# Tuning an antibody Fv against a Paenibacillus acyl carrier protein

The most distinctive residue at this site is the serine of the Asp-Ser-Met motif, where acyl carrier proteins typically carry their phosphopantetheine arm. The target here is the Paenibacillus protein, and the binder is an antibody Fv. All structures and effects on binding are computed, reflecting a prediction model's view of the interface rather than any measurement.

Target: MMTKSEIKSLIEGILDGVLEQNNQQYDLDQELGQLGLDSMKSVALVIDLEEQFDIIFEDEELLVENFSSLQKIIEIVECKLTGAK

Starting Fv: VH: EVQLVESGGGVVQPGRSLRLSCAASGFTFSDYAMHWVRQAPGKGLEWVAVILDDGDSKYYADSVKGRFTISRDNSKSTLYLQMNNLRAEDTAVYYCARQPEPTGGVPINRLIYFDYWGQGTLVTVSS VL: QSVLTQPPSVSAAPGQKVTISCSGSSSISERLKWSWYQQLPGTAPKLLIYDDNKRPSGIPDRFSGSKSGTSATLGITGLQTGDEADYYCGTLDSSQLSYVFGGGTKLTVL

The predicted pose of the binder on its target:
């Protein structure tokens, strides 16, 4: 069972890799598009999240809004980990 | 009804430049990510570049980074490939290809594949 | 760097079944989706299979796709001489933010 702090830290590490950052501090509501998250990087982000957390996003969940900020990503990952859809 | 027609191929000397065009019709061009794929004579397919539908985001194969620039003009429904500092290994047929969009809203499209291809235009780089 | 590995050739008699494999290197995520392309002699490639196992309109059901881990398989039943072509697998390499094709497989129908 992962804590919220562990989930956040793992997501931040994935974002650093996808956005080519180094230990970036992400405000929870920062629009990741302003940091260079485009549709191609969003695919890489989704794949990395699925692999890290051993989850599968449904097609209906693969919306730009759901991955647009650290807060949104934490919310959808937590939702998948608890089995809520 | 979807058509992609490449043009601009030809014979050029190494170190020179060439610009390819791909005229698109039968769909709303601005909604689609567009790709270039090449095939050297007698060889397999090699992905070259993509420009996303935002018009700004571009990705390149390592073999062409720093030498090729993909661009688009949505008002003319045209995709471009500017090829600078051409080398013999750039000799190939160049295809433009359309990446289909997923169904529904503003989705993240992880289904990257090419549903329509042009006929190709031949670029020969030789002295 | 052979990111996607295909056999260089396969052959079978008309009416038989053949499979063409495509194996991804360790850089290829098993969460990715695979496509297959057919290239008849002298023509542009054509989409044959997408999303691992789906056929676009106009592709007969004797063409099938499947996936296991980081490997994909194209199946062709009821082989016809018109199926002689080069076949390419393709997928995203998300670690490199680039698309990749296999080296291609030449199908001969004897």
């Amino acid at each position: 069972m992962m804590t919220k702090s562990e989930i956040k830290s793992l997501i931040e590490g994935i974002l650093d890799g996808v956005l080519e950052q180094n230990n970036q501090q992400y405000d929870l509501d920062q629009e990741l598009g302003q940091l260079g998250l485009d549709s191609m990087k969003s695919v890489a982000l989704v794949i990395d999240l699925e692999e890290q957390f051993d989850i599968i996003f449904e097609d209906e969940e693969l919306l730009v809004e759901n991955f647009s900020s650290l807060q949104k990503i934490i919310e959808i990952v937590e939702c998948k980990l608890t089995g809520a859809k | 009804e979807v058509q992609l027609v490449e043009s601009g191929g030809g014979v050029v000397q190494p170190g020179r430049s060439l610009r390819l065009s791909c005229a698109a019709s039968g769909f709303t061009f601005s909604d689609y990510a567009m790709h270039w794929v090449r095939q050297a004579p007698g060889k397999g397919l090699e992905w070259v570049a993509v420009i996303l539908d935002d018009g700004d985001s571009k990705y390149y194969a390592d073999s062409v980074k720093g030498r090729f620039t993909i661009s688009r003009d949505n008002s003319k429904s045209t995709l471009y490939l500017q090829m600078n500092n051409l080398r013999a290994e750039d000799t190939a047929v160049y295809y433009c290809a359309r990446q289909p969009e997923p169904t529904g809203g503003v989705p993240i499209n992880r289904l990257i594949y090419f549903d329509y291809w042009g006929q190709g235009t031949l670029v020969t780089v030789s002295s | 760097q052979s990111v996607l590995t295909q056999p260089p050739s396969v052959s079978a008699a008309p009416g038989q079944k053949v499979t063409i494999s495509c194996s991804g290197s360790s850089s290829i995520s098993e969460r990715l989706k695979w496509s297959w392309y057919q290239q008849l002699p002298g023509t542009a490639p054509k989409l044959l299979i997408y999303d691992d196992n789906k056929r676009p309109s106009g592709i007969p059901d004797r063409f099938s796709g499947s996936k296991s881990g980081t490997s994909a398989t194209l199946g062709i039943t009821g082989l016809q001489t018109g199926d002689e072509a080069d076949y390419y697998c393709g997928t995203l390499d998300s670690s490199q933010l680039s698309y990749v094709f296999g080296g291609g497989t030449k199908l001969t129908v004897l």

Binder residues are marked HC (heavy chain) or LC (light chain) and numbered sequentially along each chain; unmarked residues are the target's. Each round starts from the parent, the best design so far.

## Round 1

HC p.Val106Ile, HC p.Ile108Thr and LC p.Leu32Phe come together. HC Val106 makes a backbone hydrogen bond with Val64, and LC Leu32 touches Ile47. HC Ile108 nestles among Ser42, Val43, Val46, Leu62, Leu63, Val64 and Phe67, bonding backbone to backbone with Leu62.

The variant scores far below the parent. HC Thr108 only grazes Leu62 and both backbone bonds disappear, while LC Phe32 still meets Ile47. Threonine is probably too small and polar for this largely hydrophobic pocket.

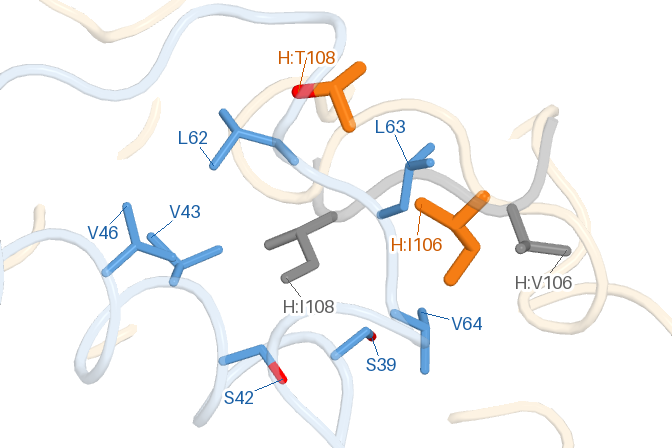
HC p.Ile108Thr and HC p.Val106Ile, with old side chains gray, new ones orange, and target residues including Leu62 and Val64 blue. Only one of the repeated predictions is pictured each time, with dashes for its possible hydrogen bonds; the text counts only contacts that most of the models share.

## Round 2

HC p.Ile108Tyr changes the pocket residue, alongside LC p.Leu32Glu and LC p.Leu92Ile. LC Leu32 rests on Ile47, and LC Leu92 on Met40 and Val43.

Predicted binding is reduced. Both LC positions keep their partners, but HC Tyr108 finds no stable contact and the Val64 backbone bond goes, suggesting that the ring displaces the loop.

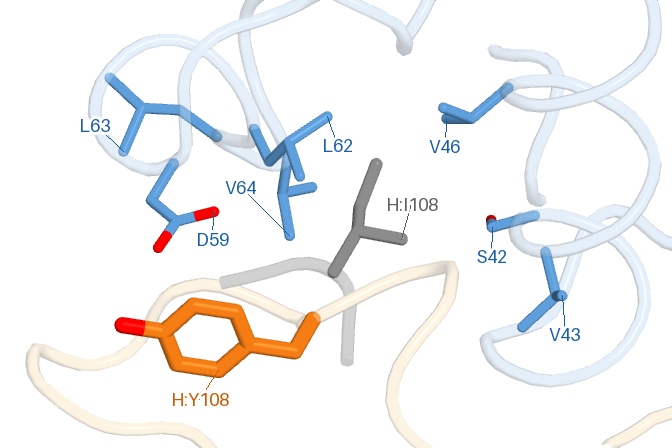
HC p.Ile108Tyr beside Val43, Val46 and Leu62.

## Round 3

HC p.Ile108Glu, LC p.Ser29Asp and LC p.Leu92Tyr replace the pocket isoleucine, a serine hydrogen-bonded to Glu51, and the leucine on Met40 and Val43.

The set is computed to be unfavorable. HC Glu108 leaves the pocket for Ser39, and LC Asp29 sits near the similarly charged Glu51. These misplaced acids likely outweigh a new bond from LC Tyr92 to the Met40 backbone.

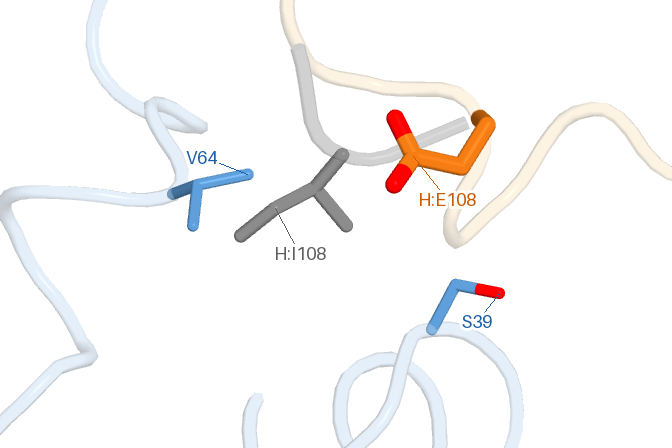
HC p.Ile108Glu with Ser39 and Val64, the old binder overlaid on the new pose.

## Round 4

LC p.Leu92Val and LC p.Leu97Pro alter CDR-L3. Both leucines touch Met40, with LC Leu92 also reaching Val43 and LC Leu97 reaching Lys41.

The pair is predicted to be very harmful. LC Val92 merely brushes Val43, and LC Pro97 keeps only Met40. Shorter side chains probably cover this helix poorly, and proline may also distort the loop.

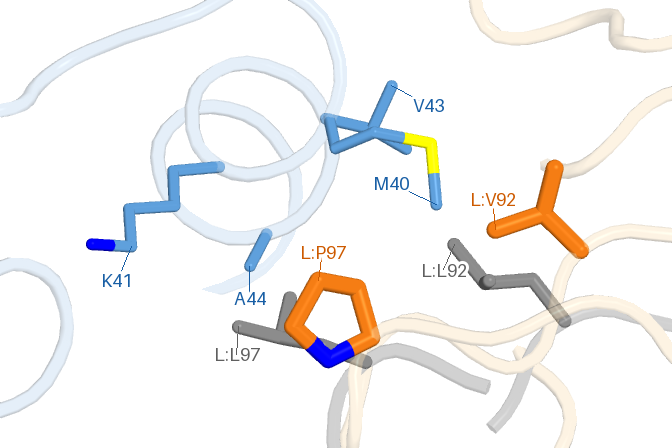
LC p.Leu97Pro and LC p.Leu92Val near Met40, Lys41 and Val43.

## Round 5

HC p.Ile112Leu and LC p.Leu97Ile swap isomers. HC Ile112 skims Met40, while LC Leu97 lies against Met40 and Lys41.

This design scores below the parent. HC Leu112 remains marginal, LC Ile97 loses Lys41, and LC Leu92 loses Met40. Side-chain shape seems to matter even when size is constant.

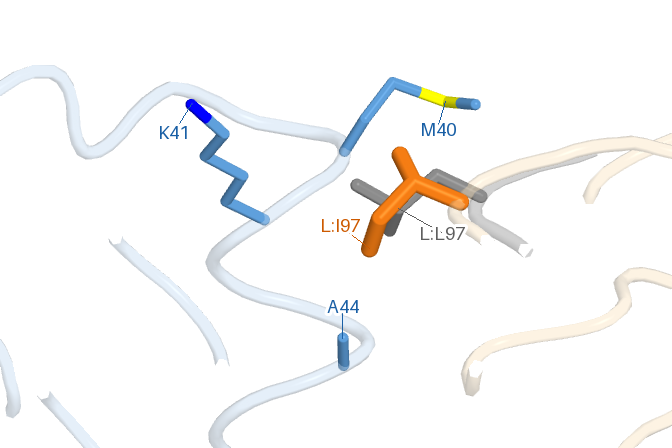
LC p.Leu97Ile with Met40, Lys41 and Ala44.

## Round 6

HC p.Ile108Val shortens the pocket residue, and LC p.Leu97Lys replaces the leucine on Met40 and Lys41.

Together they are predicted to destabilize the complex. HC Val108 retains only Ser42, Val46 and Leu62, and both CDR-H3 backbone bonds are lost. LC Lys97 keeps its partners, so an underfilled pocket is a plausible cause, though charge near Lys41 could contribute.

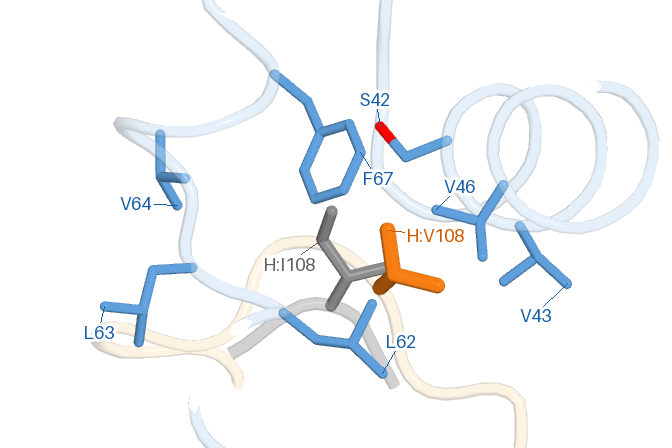
HC p.Ile108Val among Ser42, Val46, Leu62 and Phe67.

## Round 7

HC p.Val106Gly removes the side chain from the residue whose backbone pairs with Val64.

The substitution is predicted to be harmless, with no clear gain, so the parent stays. Glycine makes the same hydrogen bond, which suggests that the valine side chain is dispensable.

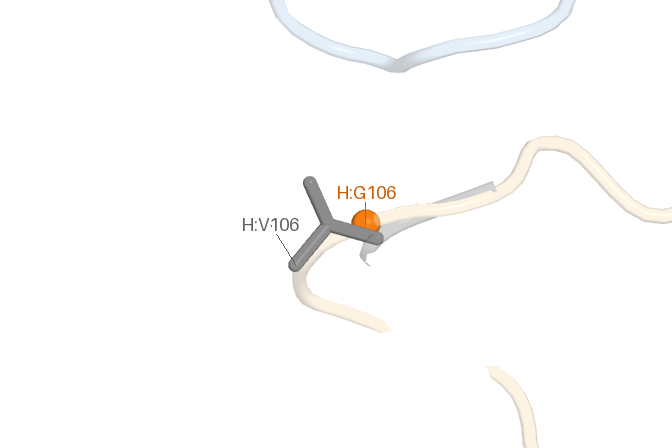
HC p.Val106Gly, with no target residue near enough to draw.

## Round 8

This round combines HC p.Tyr59Leu, HC p.Arg110Val and LC p.Arg31Asn. HC Tyr59 hydrogen-bonds to Asp38 and touches Met40 and Lys41. HC Arg110 touches Leu62 and forms salt bridges with Glu50 and Asp59. LC Arg31 lies along Ile47 and Glu50, bonding to Asp54 and the Ile55 backbone.

Predicted binding is sharply reduced. HC Val110 finds Val43, Val46 and Leu62, but HC Leu59 keeps only Met40 and LC Asn31 hardly reaches the target. Losing polar partners across this acidic surface is the likely cost.

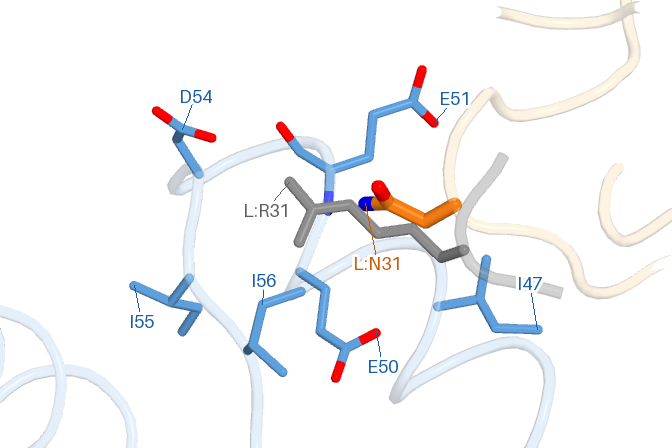
LC p.Arg31Asn near Ile47, Glu50 and Asp54.

## Round 9

HC p.Tyr59Ile and LC p.Arg31Gly replace the tyrosine bonded to Asp38 and the arginine paired with Asp54.

The result is computed to be strongly unfavorable. Both interactions vanish, and HC Leu52 and HC Ser57 no longer press against Asp38. Since HC Arg110 is retained, at least one of the two replaced residues appears important.

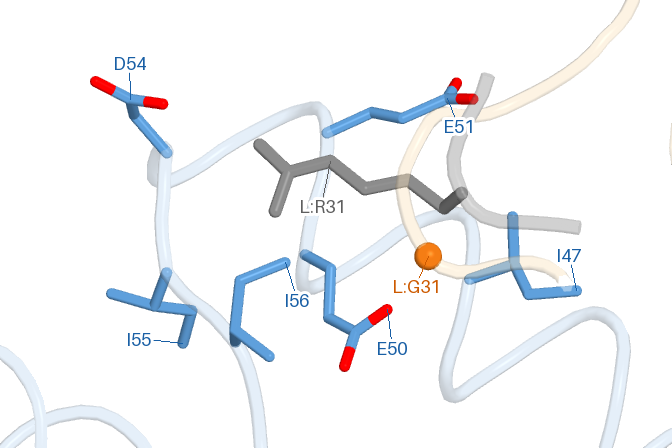
LC p.Arg31Gly beside Glu50, Asp54 and Ile56.

## Round 10

HC p.Val106Ile changes Val64's backbone partner, and LC p.Leu97Val changes the leucine on Met40 and Lys41.

The pair is predicted to be harmful. HC Ile106 lacks the backbone bond, LC Val97 misses Lys41, and LC Leu92 slips off Met40. As in round 5, beta branching may fit poorly at LC position 97.

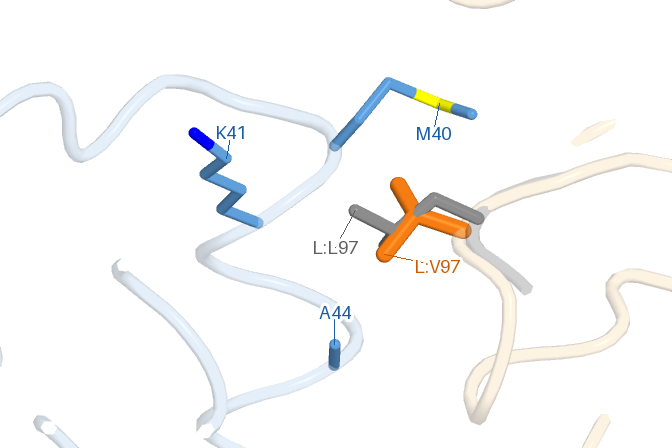
LC p.Leu97Val with Met40, Lys41 and Ala44.

## Round 11

HC p.Ser57Asp replaces a hydrogen-bond partner of Asp38, while HC p.Ile108Tyr replaces the pocket isoleucine.

The variant scores below the parent. HC Asp57 puts a negative charge beside Asp38. HC Tyr108 reaches Ser42, Val64 and Phe67, but the loop loses both backbone bonds. Repulsion and poor fit probably both contribute.

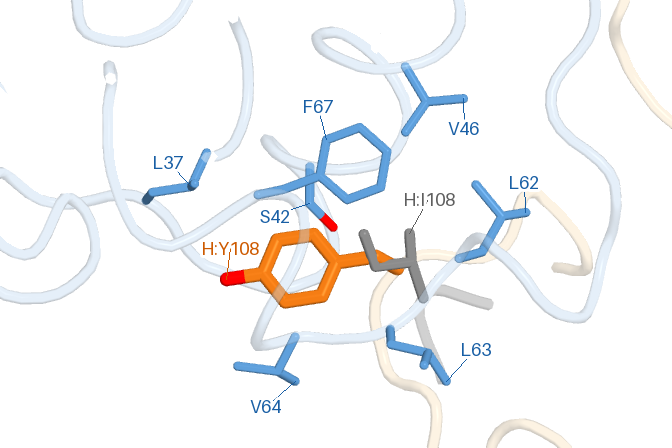
HC p.Ile108Tyr near Ser42, Val64 and Phe67.

## Round 12

HC p.Val50Phe enlarges a residue at the edge of Met40, and HC p.Ile108Val trims the one in the pocket.

Predicted binding is reduced. HC Phe50 now rests on Met40, while HC Val108 keeps the Leu62 bond but loses Val46, Leu63 and Phe67. The added contact apparently cannot offset a looser pocket.

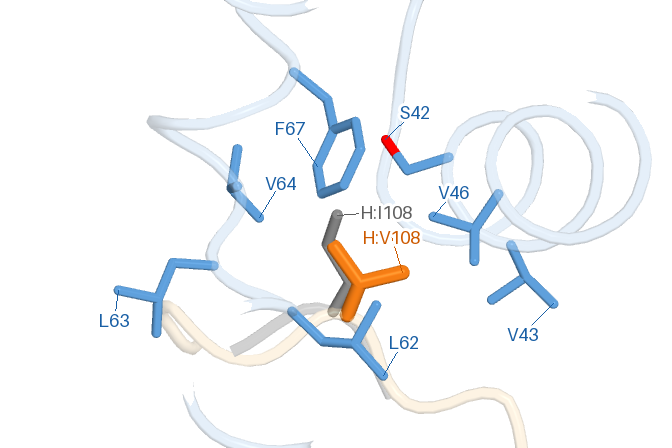
HC p.Ile108Val with Val46, Leu62, Leu63 and Phe67.

## Round 13

HC p.Leu52Tyr and HC p.Tyr59Asn change two residues contacting Asp38, and HC p.Val106Arg changes Val64's backbone partner.

The combination is computed to be unfavorable. HC Arg106 preserves its bond, but HC Tyr52 moves to Ser39, HC Asn59 touches only Met40, and HC Ser57 loses its hydrogen bond. Releasing Asp38 is the likeliest explanation.

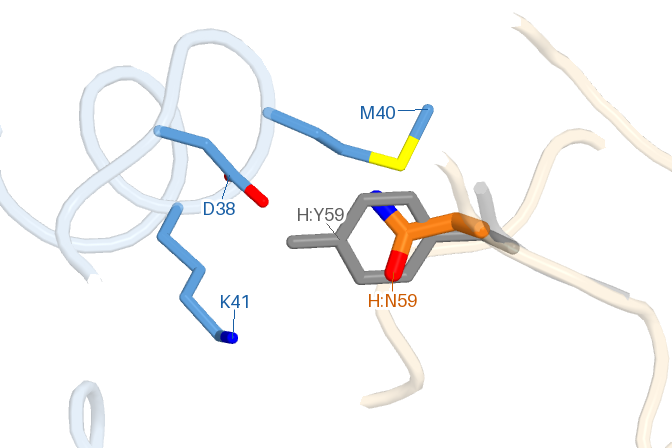
HC p.Tyr59Asn beside Asp38, Met40 and Lys41.

## Round 14

HC p.Tyr59Phe, HC p.Ile108Trp and LC p.Leu97Phe replace the tyrosine on Asp38, the pocket isoleucine, and the leucine on Met40 and Lys41.

They are predicted to destabilize the complex greatly. HC Phe59 still packs but has no hydroxyl for Asp38. HC Trp108 contacts part of the pocket, with both loop backbone bonds gone, and LC Phe97 leaves Met40. The larger rings probably force a poorer fit.

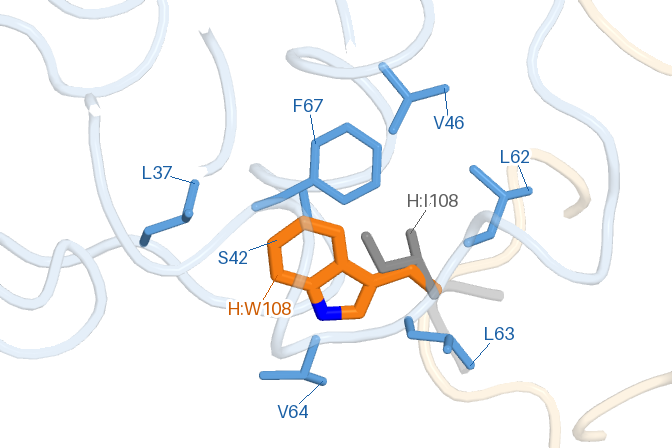
HC p.Ile108Trp among Ser42, Leu62, Val64 and Phe67.

## Round 15

HC p.Pro107Val changes a residue in only glancing contact with Leu62, Leu63 and Val64.

It is predicted to be helpful, and this design becomes the parent. Valine touches the same residues just as lightly, so contacts do not explain the gain. Removing proline's constraint may let the loop settle.

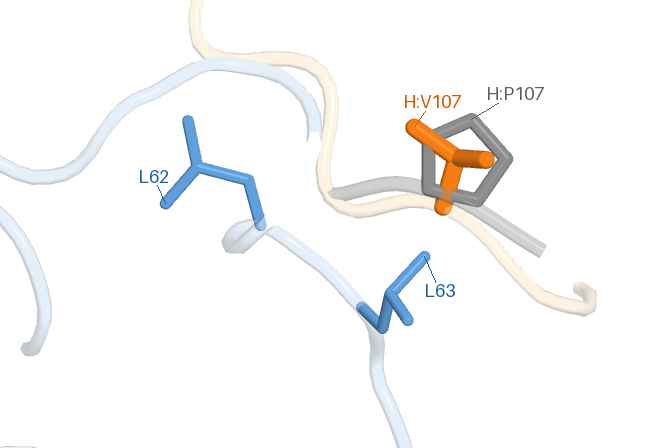
HC p.Pro107Val near Leu62 and Leu63.

## Round 16

HC p.Glu101Pro, HC p.Val106Gly and HC p.Arg110Thr all fall in CDR-H3. HC Glu101 has no stable target contact, and HC Val106 pairs with Val64. In this parent, HC Arg110 contacts Val43, Glu50 and the Phe57 backbone.

Predicted binding is improved, and all three carry forward. HC Gly106 keeps its bond and HC Thr110 touches Val43, while LC Arg31 picks up the Phe57 backbone and a salt bridge to Asp59. That rearrangement may help, as may loop stiffening by HC Pro101, but the effects cannot be separated.

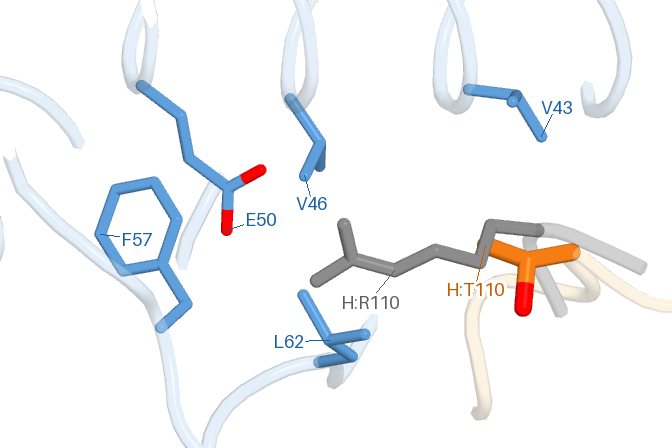
HC p.Arg110Thr with Val43, Glu50 and Phe57.

## Round 17

HC p.Thr110Ile replaces the threonine resting on Val43.

Predicted binding is essentially unchanged, and the parent stays. Isoleucine also reaches Leu62, but this extra hydrophobic contact seems too modest to matter.

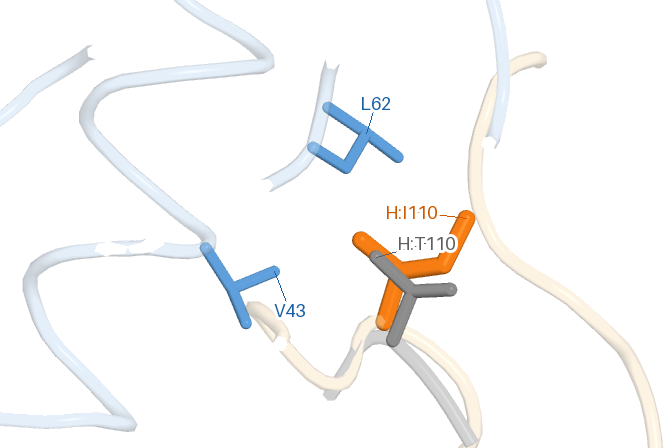
HC p.Thr110Ile beside Val43 and Leu62.

## Round 18

HC p.Thr110Phe changes the same Val43 contact, and HC p.Leu111Asp changes a residue with no stable target partner.

The pair scores above the parent and is kept. HC Phe110 spans Val43, Val46 and Leu62, while HC Ile108 gives up Val46. The ring plausibly covers this hydrophobic patch better, though HC Asp111, still without a steady contact, could help indirectly.

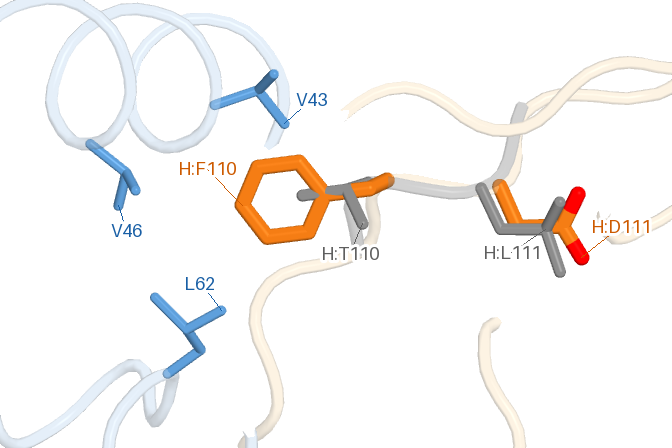
HC p.Thr110Phe and HC p.Leu111Asp with Val43, Val46 and Leu62.

## The resulting design

Round 18 gives the best design, which scores far above the start and has a confidently predicted interface. It carries HC p.Glu101Pro, HC p.Val106Gly, HC p.Pro107Val, HC p.Arg110Phe and HC p.Leu111Asp.

Final Fv: VH: EVQLVESGGGVVQPGRSLRLSCAASGFTFSDYAMHWVRQAPGKGLEWVAVILDDGDSKYYADSVKGRFTISRDNSKSTLYLQMNNLRAEDTAVYYCARQPPPTGGGVINFDIYFDYWGQGTLVTVSS VL: QSVLTQPPSVSAAPGQKVTISCSGSSSISERLKWSWYQQLPGTAPKLLIYDDNKRPSGIPDRFSGSKSGTSATLGITGLQTGDEADYYCGTLDSSQLSYVFGGGTKLTVL

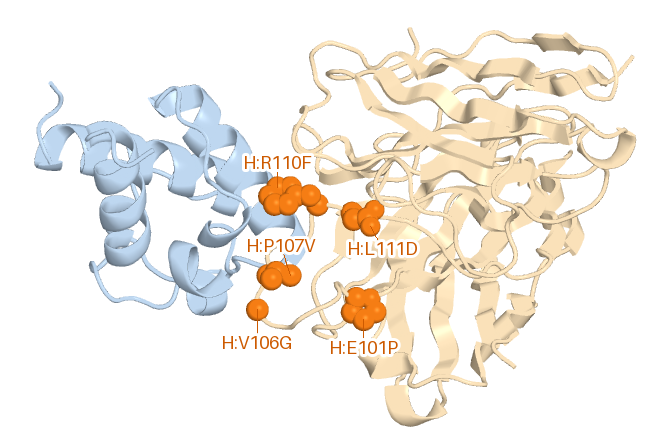
The final complex, with the target pale blue, the binder pale orange, and side chains that differ from the start as orange spheres.

## What this target wants

The predictions favor isoleucine at HC 108 in the hydrophobic pocket, with CDR-H3 backbone bonds to Leu62 and Val64. Glycine suffices at HC 106, and valine is preferred to proline at HC 107. HC 110 needs no charge: phenylalanine does well there alongside HC Asp111.

Around that core, they favor hydroxyls on HC Ser57 and HC Tyr59 for Asp38, leucines at LC 92 and LC 97 around Met40, and LC Arg31 facing the acidic patch at Glu50 and Asp59. Most of these preferences are inferred from combined substitutions.

The changes to avoid, by the same predictions, are smaller, polar or aromatic residues at HC 108, beta-branched or shortened replacements for the CDR-L3 leucines, and new acids beside Asp38 or Glu51.